A binder at this site faces a chemically mixed surface, where greasy side chains, charged groups and exposed backbone lie close together. Covering nonpolar surface generally pays, while burying a polar group without a partner costs. The target is a bacterial DUF1330 domain-containing protein, and the binder is a helical miniprotein of 81 residues. All structures and binding changes here are computed predictions, not observations.

Target sequence: MAKAYVVAMLKINDAQAMGPYMTAVETTVTDHGGRYLVRGGAQHYTEGDPNPVAVVLEFPDSDSAIEWKSSGAYQEILPFRLDNSEGPLVICDGV

Starting binder: GVLEEFEELLEEYEEVAEEYGLEEDEDIQEAINQIYNVKEYFIEEYEDEEEIEENPSAEHYAEMIINMAKSELERLKKKLQ

Co-folded model of the target and the binder:
């Protein structure tokens, strides 16, 4: 089965206010079998003036990623991200 | 640790601003404020460096902010040369 990926390009508008999300989110991901592959790593080449924070999560399958996204633990911290950052986020299949 | 790195980063930002006469530049002051505010978040939420290190998600976030700010400062220094 193909793995699933969360891919995001974020701009953090308030790094202090993002704290509750950013310091707790990794546990929500690992509790659903996911892991970070990219979390704000240096960008060595860009096109189209992308947002500064690249995020890639890997999950064992799309069901796991969707279950994580709708989980109570994740939903509790999600408003800190939505209120204090912007940018696209997608959950999609890998090859 | 990361609290010390936040302090060193703030000092370096202020030194660069002073060197180039940018102490009242809004973008530089906003960057300094953001670094200071995120440092204050960690000081309020954690007892010390050891407690931050015991929470890898917290340590990873602090390191991400520090590295992004360092990269931005290096970019500014190259432009101002």
């Amino acid at each position: 089965m193909a793995k699933a990926y969360v891919v995001a390009m974020l701009k953090i508008n308030d790094a202090q206010a993002m704290g509750p999300y950013m310091t707790a989110v990794e546990t929500t991901v690992t509790d659903h079998g996911g892991r970070y592959l990219v979390r704000g790593g240096a960008q060595h080449y860009t096109e189209g003036d992308p947002n500064p924070v690249a995020v890639v999560l890997e999950f064992p399958d799309s069901d796991s990623a969707i279950e994580w996204k709708s989980s109570g633990a994740y939903q509790e911290i999600l408003p800190f991200r939505l209120d204090n950052s912007e940018g696209p986020l997608v959950i999609c299949d890998g090859v | 640790g990361v609290l010390e790195e936040f302090e060193e980063l703030l000092e370096e930002y202020e030194e660069v601003a002073e060197e180039y006469g940018l102490e009242e530049d809004e973008d530089i002051q906003e960057a300094i404020n953001q670094i200071y505010n995120v440092k204050e978040y960690f000081i309020e939420e954690y007892e010390d460096e050891e407690e931050i290190e015991e929470n890898p998600s917290a340590e990873h976030y602090a390191e991400m902010i520090i590295n992004m700010a360092k990269s931005e400062l290096e970019r500014l220094k190259k432009k101002l040369q």

In the starting model, binder helices 2 and 4 lie against the target from Ala15 to Glu26, and helix 4 also reaches target Arg39, Gly40 and Val53. Every substitution is in the binder. Each variant is built on and compared with the template, the best design so far.

## Variant 1

Is predicted binding tighter or looser after p.Glu4Met and p.Gln34Asn? Neither, really, so the template stays. Position 4, in helix 1, has no lasting contact with the target in either form. In helix 2, Gln34 has none either, and the shorter Asn only grazes target Ala15.

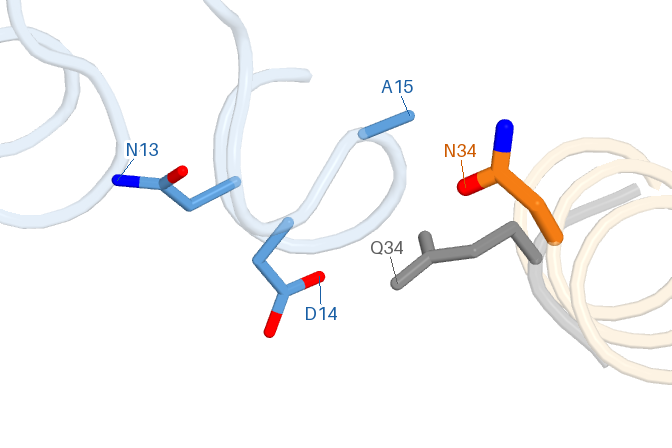
p.Gln34Asn near target Asn13, Asp14 and Ala15, with the old side chain gray, the new one orange and target residues blue. Here and below, any dashes link polar atoms that lie close in one sampled model; the description keeps to bonds found in a majority of the models.

## Variant 2

With p.Tyr46Lys and p.Tyr61Arg, does predicted binding drop? Yes, steeply, and both are discarded. Binder Tyr46, in a loop, only brushes target Thr23. Tyr61, in helix 4, hydrogen-bonds to the backbone of target Ala15 and rests on Gly19 and Met22. A flexible, charged Arg plausibly suits that patch poorly, but the variant cannot be placed reliably, so its contacts are unknown.

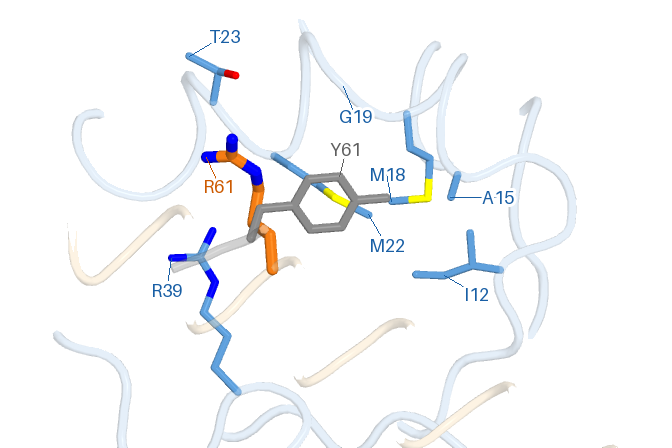
p.Tyr61Arg with target Ala15, Gly19, Met22 and their neighbors.

## Variant 3

How does predicted affinity respond to p.Gln34Val and p.Val38Asn? It falls sharply, and the template stays. Both sit in helix 2, where Val38 lies against target Ala15 and Gln34 makes no regular contact. Putting a polar amide against the Ala methyl may be costly, though the modelled complex is too uncertain to tell.

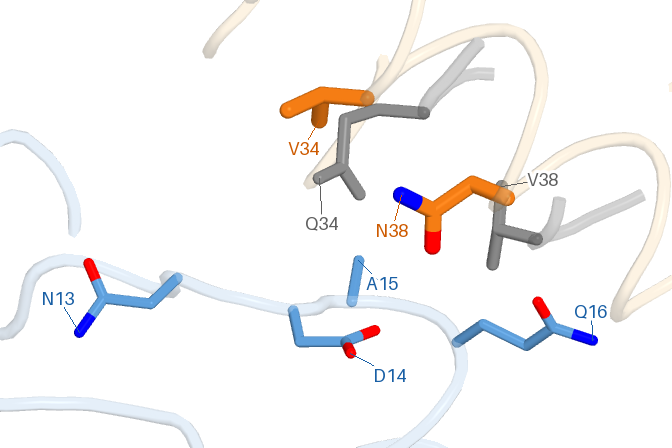
p.Val38Asn and p.Gln34Val beside target Asn13, Asp14, Ala15 and Gln16.

## Variant 4

Do p.His60Phe and p.Ser71Asn tighten or loosen predicted binding? They tighten it greatly, and this variant becomes the template. Both are in helix 4. His60 hydrogen-bonds to target Glu26, whereas Phe nestles among Met22, Val25, Glu26, Tyr36 and Arg39, bridging the target's helix and strand. Ser71 has no stable partner, whereas the longer Asn hydrogen-bonds to the backbone of target loop residues Gly40, Gly41 and Pro52.

The binder also shifts, bringing its Gln34 against target Ala15 and drawing its Tyr41 away from Gly19 and Pro20. Nonpolar burial and backbone bonding probably both help, but their shares cannot be separated.

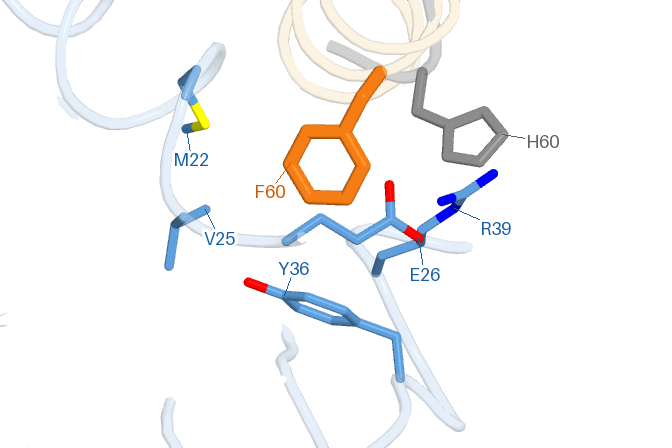
p.His60Phe among target Met22, Val25, Glu26, Tyr36 and Arg39.

## Variant 5

Does modelled binding weaken with p.Ser57Thr and p.Tyr61His? Yes, by a wide margin, and neither is kept. In helix 4, Thr57 touches target Thr23 as Ser does. His61 retains the bond to the target's Ala15 backbone and the contact with Met22, but loses the Gln16 backbone bond and the contacts with Gly19 and Thr23. The smaller ring seems unable to span this stretch.

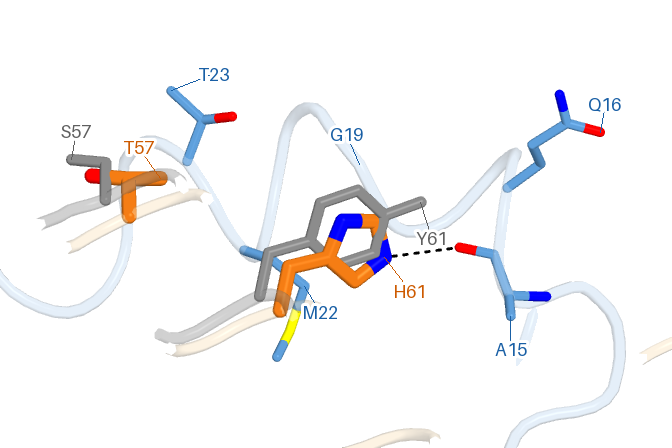
p.Tyr61His and p.Ser57Thr with target Ala15, Gln16, Gly19, Met22 and Thr23.

## Variant 6

What happens to predicted affinity with p.Glu63Asp and p.Asn71Ser? It falls a long way, so the template stands. Asp63, in helix 4, preserves the salt bridge Glu makes with target Arg39. Ser71 loses the bonds to the target's Gly40, Gly41 and Pro52 backbone and merely skims Pro52. Its shorter reach is the likelier cause.

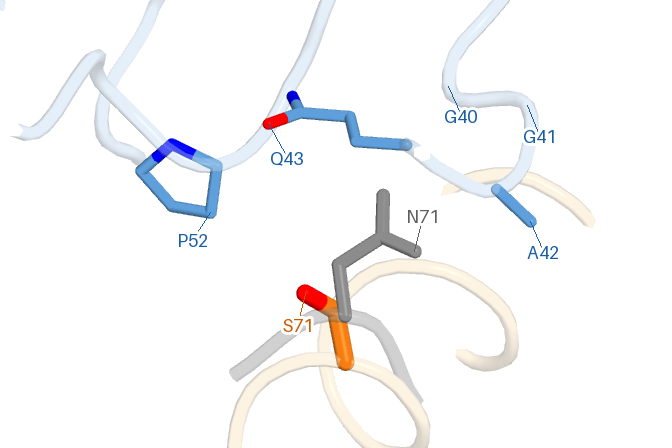
p.Asn71Ser near target Gly40, Gly41, Ala42, Gln43 and Pro52.

## Variant 7

Tighter or looser in the model after p.Glu63Gln and p.Ile65Leu? Much looser, and both are dropped. Neutral Gln63 forfeits the salt bridge to target Arg39. Leu65, also in helix 4, keeps Ile's contact with target Ala15 and adds Ile12, while binder Gln34 and Asn37 lose their hold on target Ala15 and Gln16. The lost charge, the altered fit or both could be responsible.

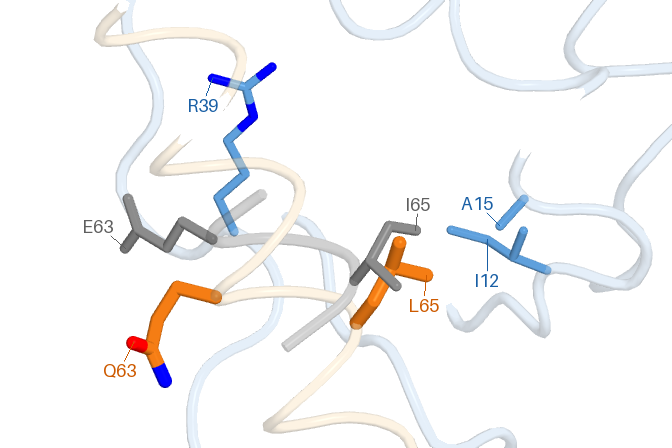
p.Ile65Leu and p.Glu63Gln with target Ile12, Ala15 and Arg39.

## Variant 8

Is binding expected to drop with p.Val38Leu and p.Phe60Asn? Yes, heavily, and the template is unchanged. Leu38 still meets target Ala15 but no longer Gln16. Asn60 touches only target Arg39, giving up the ring's contacts with Met22, Val25, Glu26 and Tyr36. A small polar amide is probably a poor filler for this largely nonpolar space.

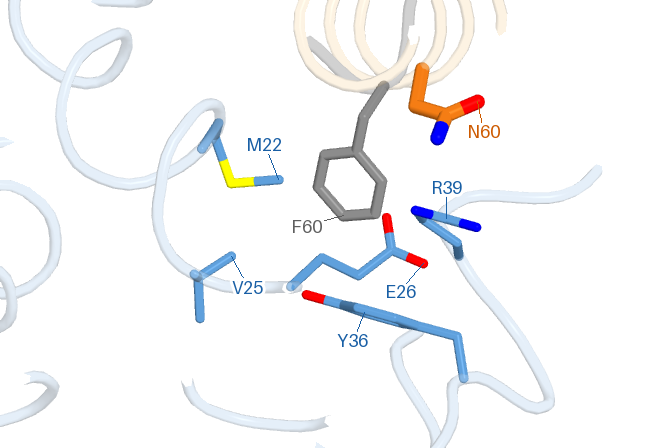
p.Phe60Asn among target Met22, Val25, Glu26, Tyr36 and Arg39.

## Variant 9

How does computed affinity change with p.Tyr61Phe and p.Arg75Ser? It falls markedly, and neither carries forward. Phe61 stays on target Gly19 and Met22 but, lacking the hydroxyl, makes no bonds to the Ala15 and Gln16 backbone. In helix 4, Arg75 hydrogen-bonds to target Gln43 and the backbone of Pro50 and Asn51, whereas Ser just grazes Asp49. Either loss could matter.

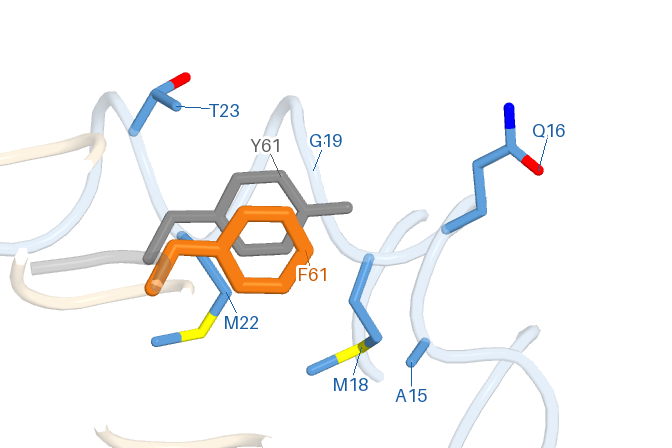
p.Tyr61Phe with target Ala15, Gln16, Met18, Gly19, Met22 and Thr23.

## Variant 10

Is the predicted complex tighter or looser with p.Glu63Gln and p.Asn71Ala? Far looser, so the template remains. Gln63 again loses target Arg39, and the Ala71 methyl cannot replace Asn's bonds to the target backbone. The binder shifts, and its Phe60 slips off target Met22 and Val25, suggesting that these polar links help hold helix 4 in place.

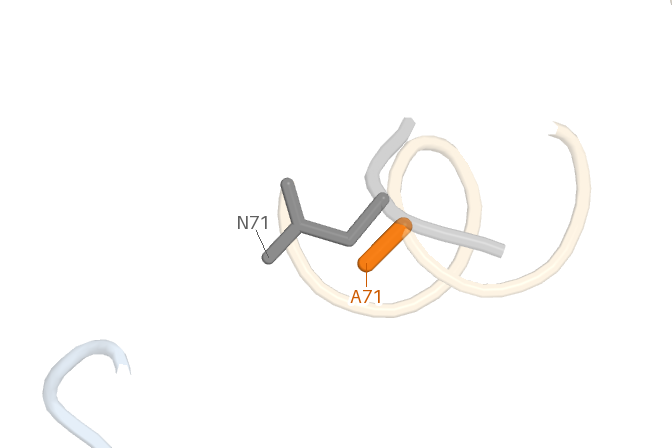
p.Asn71Ala, with the old binder laid onto the new pose and no target residue close enough to be drawn.

## Variant 11

Does predicted binding suffer with p.Tyr41His and p.Arg75Leu? No, it holds about steady, and the template is retained. In helix 2, His41 leans on target Gln16, which Tyr only brushes. Leu75 trades Arg's hydrogen bonds for nonpolar contact with target Pro52, while binder Lys78 bonds to target Thr46 and binder Lys79 pairs with target Asp49. These gains may offset the losses.

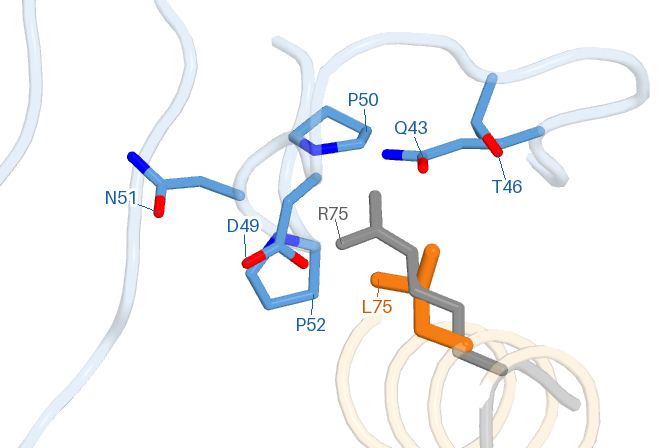
p.Arg75Leu near target Gln43, Thr46, Asp49, Pro50, Asn51 and Pro52.

## Variant 12

What do p.Tyr13Trp and p.Arg75Met do to predicted affinity? It rises clearly, and this variant becomes the template. Binder position 13, in helix 1, has no lasting target contact as Tyr or Trp. Met75 gives up Arg's hydrogen bonds and settles against target Pro52, whose ring suits a nonpolar neighbor. Leu reaches Pro52 too, without a net gain, so that contact alone does not explain the result. Met's flexibility or an indirect effect of Trp13 may contribute.

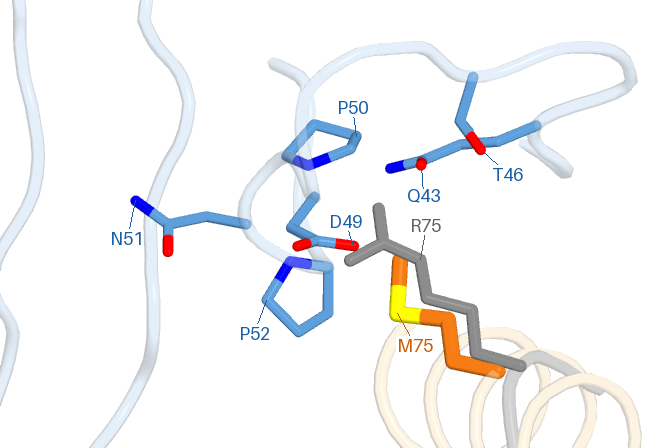
p.Arg75Met near target Gln43, Thr46, Asp49, Pro50, Asn51 and Pro52.

## Variant 13

Tighter or looser predicted binding after p.Phe60Leu and p.Asn67His? Very much looser, and both are set aside. In the template, Phe60 fills the space between target Met22 and Tyr36, while Asn67, in helix 4, bonds to the target's Arg39 backbone and touches Gly40. Leu may be too small or His too bulky, but no dependable arrangement emerges to show which.

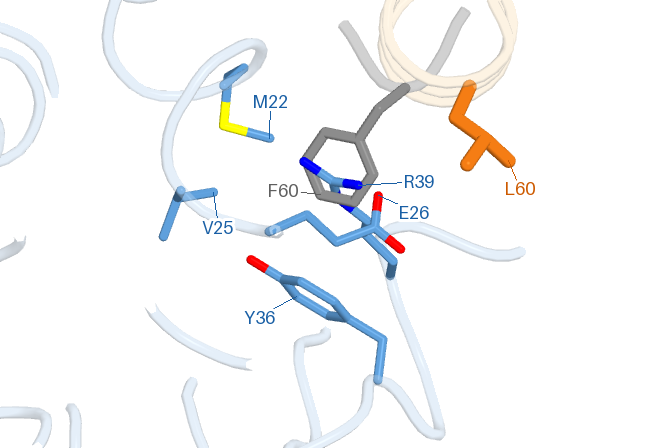
p.Phe60Leu with target Met22, Val25, Glu26, Tyr36 and Arg39.

## Variant 14

Does computed binding drop with p.Gln34Asn and p.Tyr61Phe? Yes, severely, and the template stays. Asn34 keeps the hydrogen bond that Gln now makes to the target's Ala15 backbone and adds another to Ile12. Phe61 lies on target Ala15, Gly19 and Met22 without Tyr's backbone bonds. Since Asn34 is tolerated in variant 1, albeit on an earlier template, the missing hydroxyl is the stronger suspect.

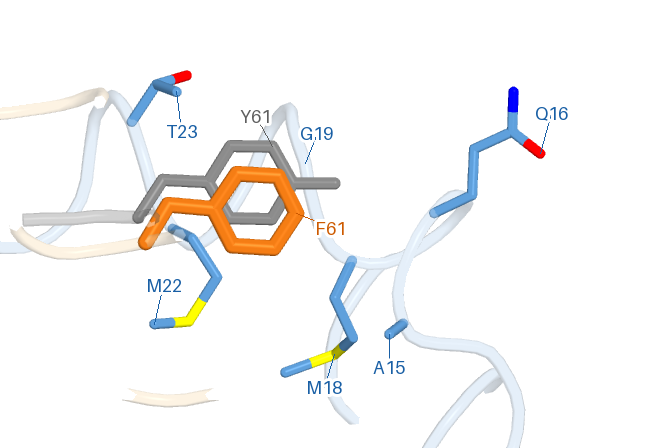
p.Tyr61Phe with target Ala15, Gln16, Met18, Gly19, Met22 and Thr23.

## Variant 15

How is affinity predicted to change with p.Glu30Lys and p.Tyr61Phe? It falls steeply, and neither is adopted. In helix 2, Glu30 has only a glancing contact with target Asn13, which Lys loses. Phe61 covers target Gly19, Met22 and Thr23 as Tyr does, but without the backbone bonds. Ring contact alone appears insufficient, though the charge reversal may also count.

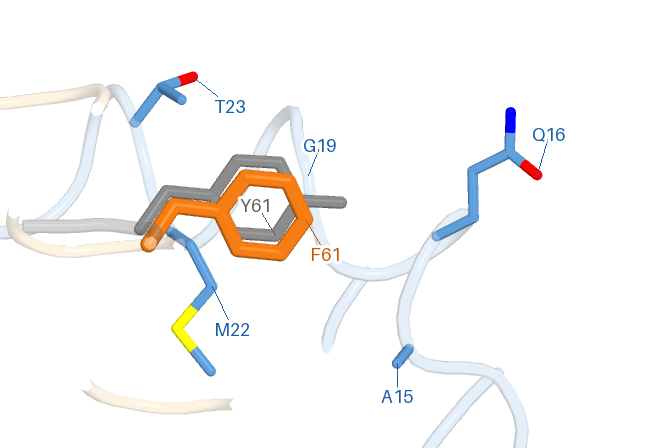
p.Tyr61Phe beside target Ala15, Gln16, Gly19, Met22 and Thr23.

## Variant 16

Do p.Phe42Leu and p.Tyr61Phe leave modelled binding tighter or looser? Far looser, so the template stands. Binder position 42, in helix 2, makes no consistent target contact in either form. Phe61 keeps the ring contacts, and the evident loss is the bonding to the target's Ala15 and Gln16 backbone. This points strongly to the hydroxyl, although Leu42 could affect the binder's own fold.

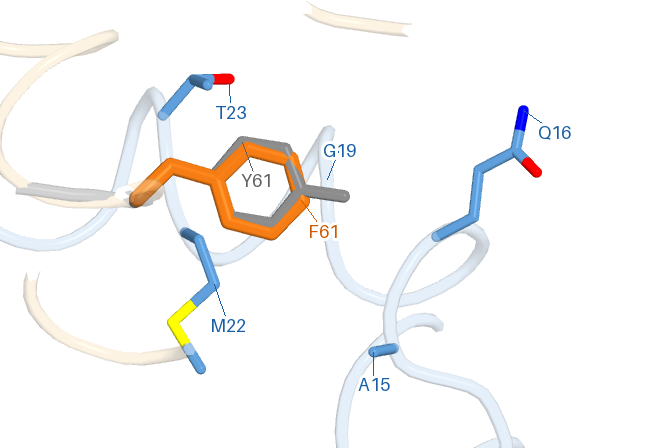
p.Tyr61Phe near target Ala15, Gln16, Gly19, Met22 and Thr23.

## Variant 17

With p.Leu10Ile and p.Tyr61Phe, does expected binding decline? Yes, greatly, and both are discarded. Position 10, in helix 1, stays off the interface. Phe61 loses the backbone bonds and the contact with target Thr23, and binder Gln34 and Val38 lose contacts with target Ala15 and Gln16. A similar result across different accompanying substitutions implicates Phe61.

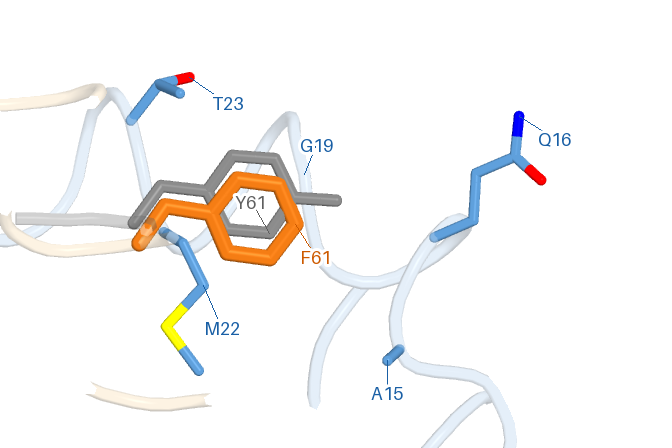
p.Tyr61Phe alongside target Ala15, Gln16, Gly19, Met22 and Thr23.

## Variant 18

Where does predicted affinity go with p.Ser57Leu and p.Tyr61Met? It falls sharply, leaving the template unchanged. Leu57 maintains the contact with target Thr23. Met61, with neither ring nor hydroxyl, touches only target Met22, and binder Gln34 and Asn37 disengage from target Ala15 and Gln16. Nonpolar bulk seems a poor stand-in for Tyr.

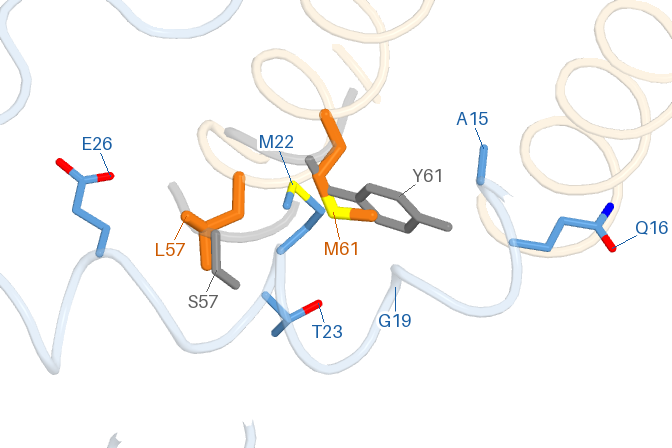
p.Tyr61Met and p.Ser57Leu with target Ala15, Gln16, Gly19, Met22, Thr23 and Glu26.

## Variant 19

Is predicted binding tighter or looser with p.Phe60Leu and p.Glu72Lys? Much looser, and neither is kept. Leu removes the ring from between target Met22 and Tyr36, while Lys reverses the charge of a helix 4 residue lying against target Pro52. The complex is too uncertain to show new contacts. Leu60 is shared with variant 13, which suggests that it fills the space poorly.

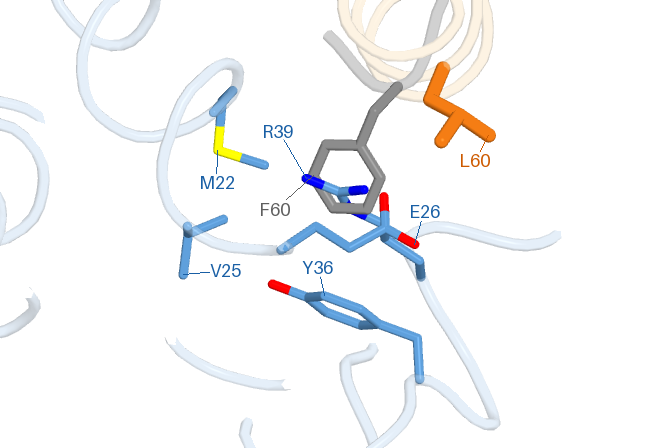
p.Phe60Leu among target Met22, Val25, Glu26, Tyr36 and Arg39.

## What the predictions favor

The best design is variant 12, carrying p.Tyr13Trp, p.His60Phe, p.Ser71Asn and p.Arg75Met. It is predicted to bind far better than the starting binder, and its interface is modelled with confidence.

Final binder: GVLEEFEELLEEWEEVAEEYGLEEDEDIQEAINQIYNVKEYFIEEYEDEEEIEENPSAEFYAEMIINMAKNELEMLKKKLQ

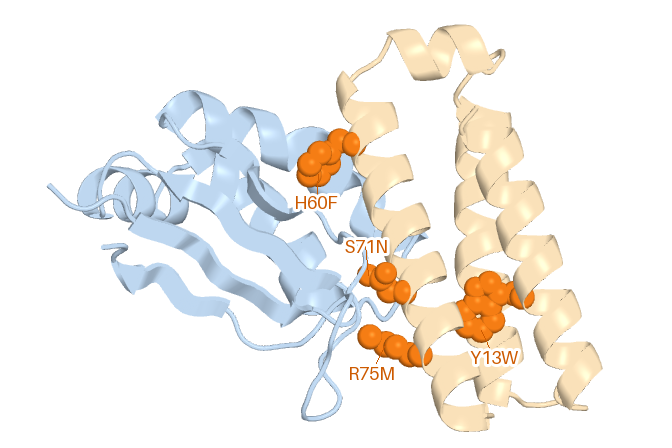
The whole final complex, with the target pale blue, the binder pale orange and side chains that differ from the start as orange spheres.

Because the substitutions come in pairs, each preference is an inference. Binder helix 4 carries most of the interface. The predictions favor an aromatic Phe60 among target Met22, Val25, Glu26, Tyr36 and Arg39. Beside it they favor Tyr61, with its ring over target Gly19, Met22 and Thr23 and its hydroxyl available to the Ala15 and Gln16 backbone.

Further along, they favor an acid at binder position 63 for target Arg39, and amides at 67 and 71 for the target backbone at Arg39 to Gly41 and Pro52. Binder Met64, Ile65 and Met68 supply nonpolar contact, and Met75 suits target Pro52, with Arg's hydrogen bonds apparently dispensable. From binder helix 2, Gln34, Asn37 and a small, nonpolar Val38 cover target Ala15 and Gln16.

The predictions argue against shrinking Phe60, replacing Tyr61 even with Phe, neutralizing Glu63 or shortening Asn71. This target appears to want rings on its nonpolar patches, together with polar groups long enough to reach its exposed backbone.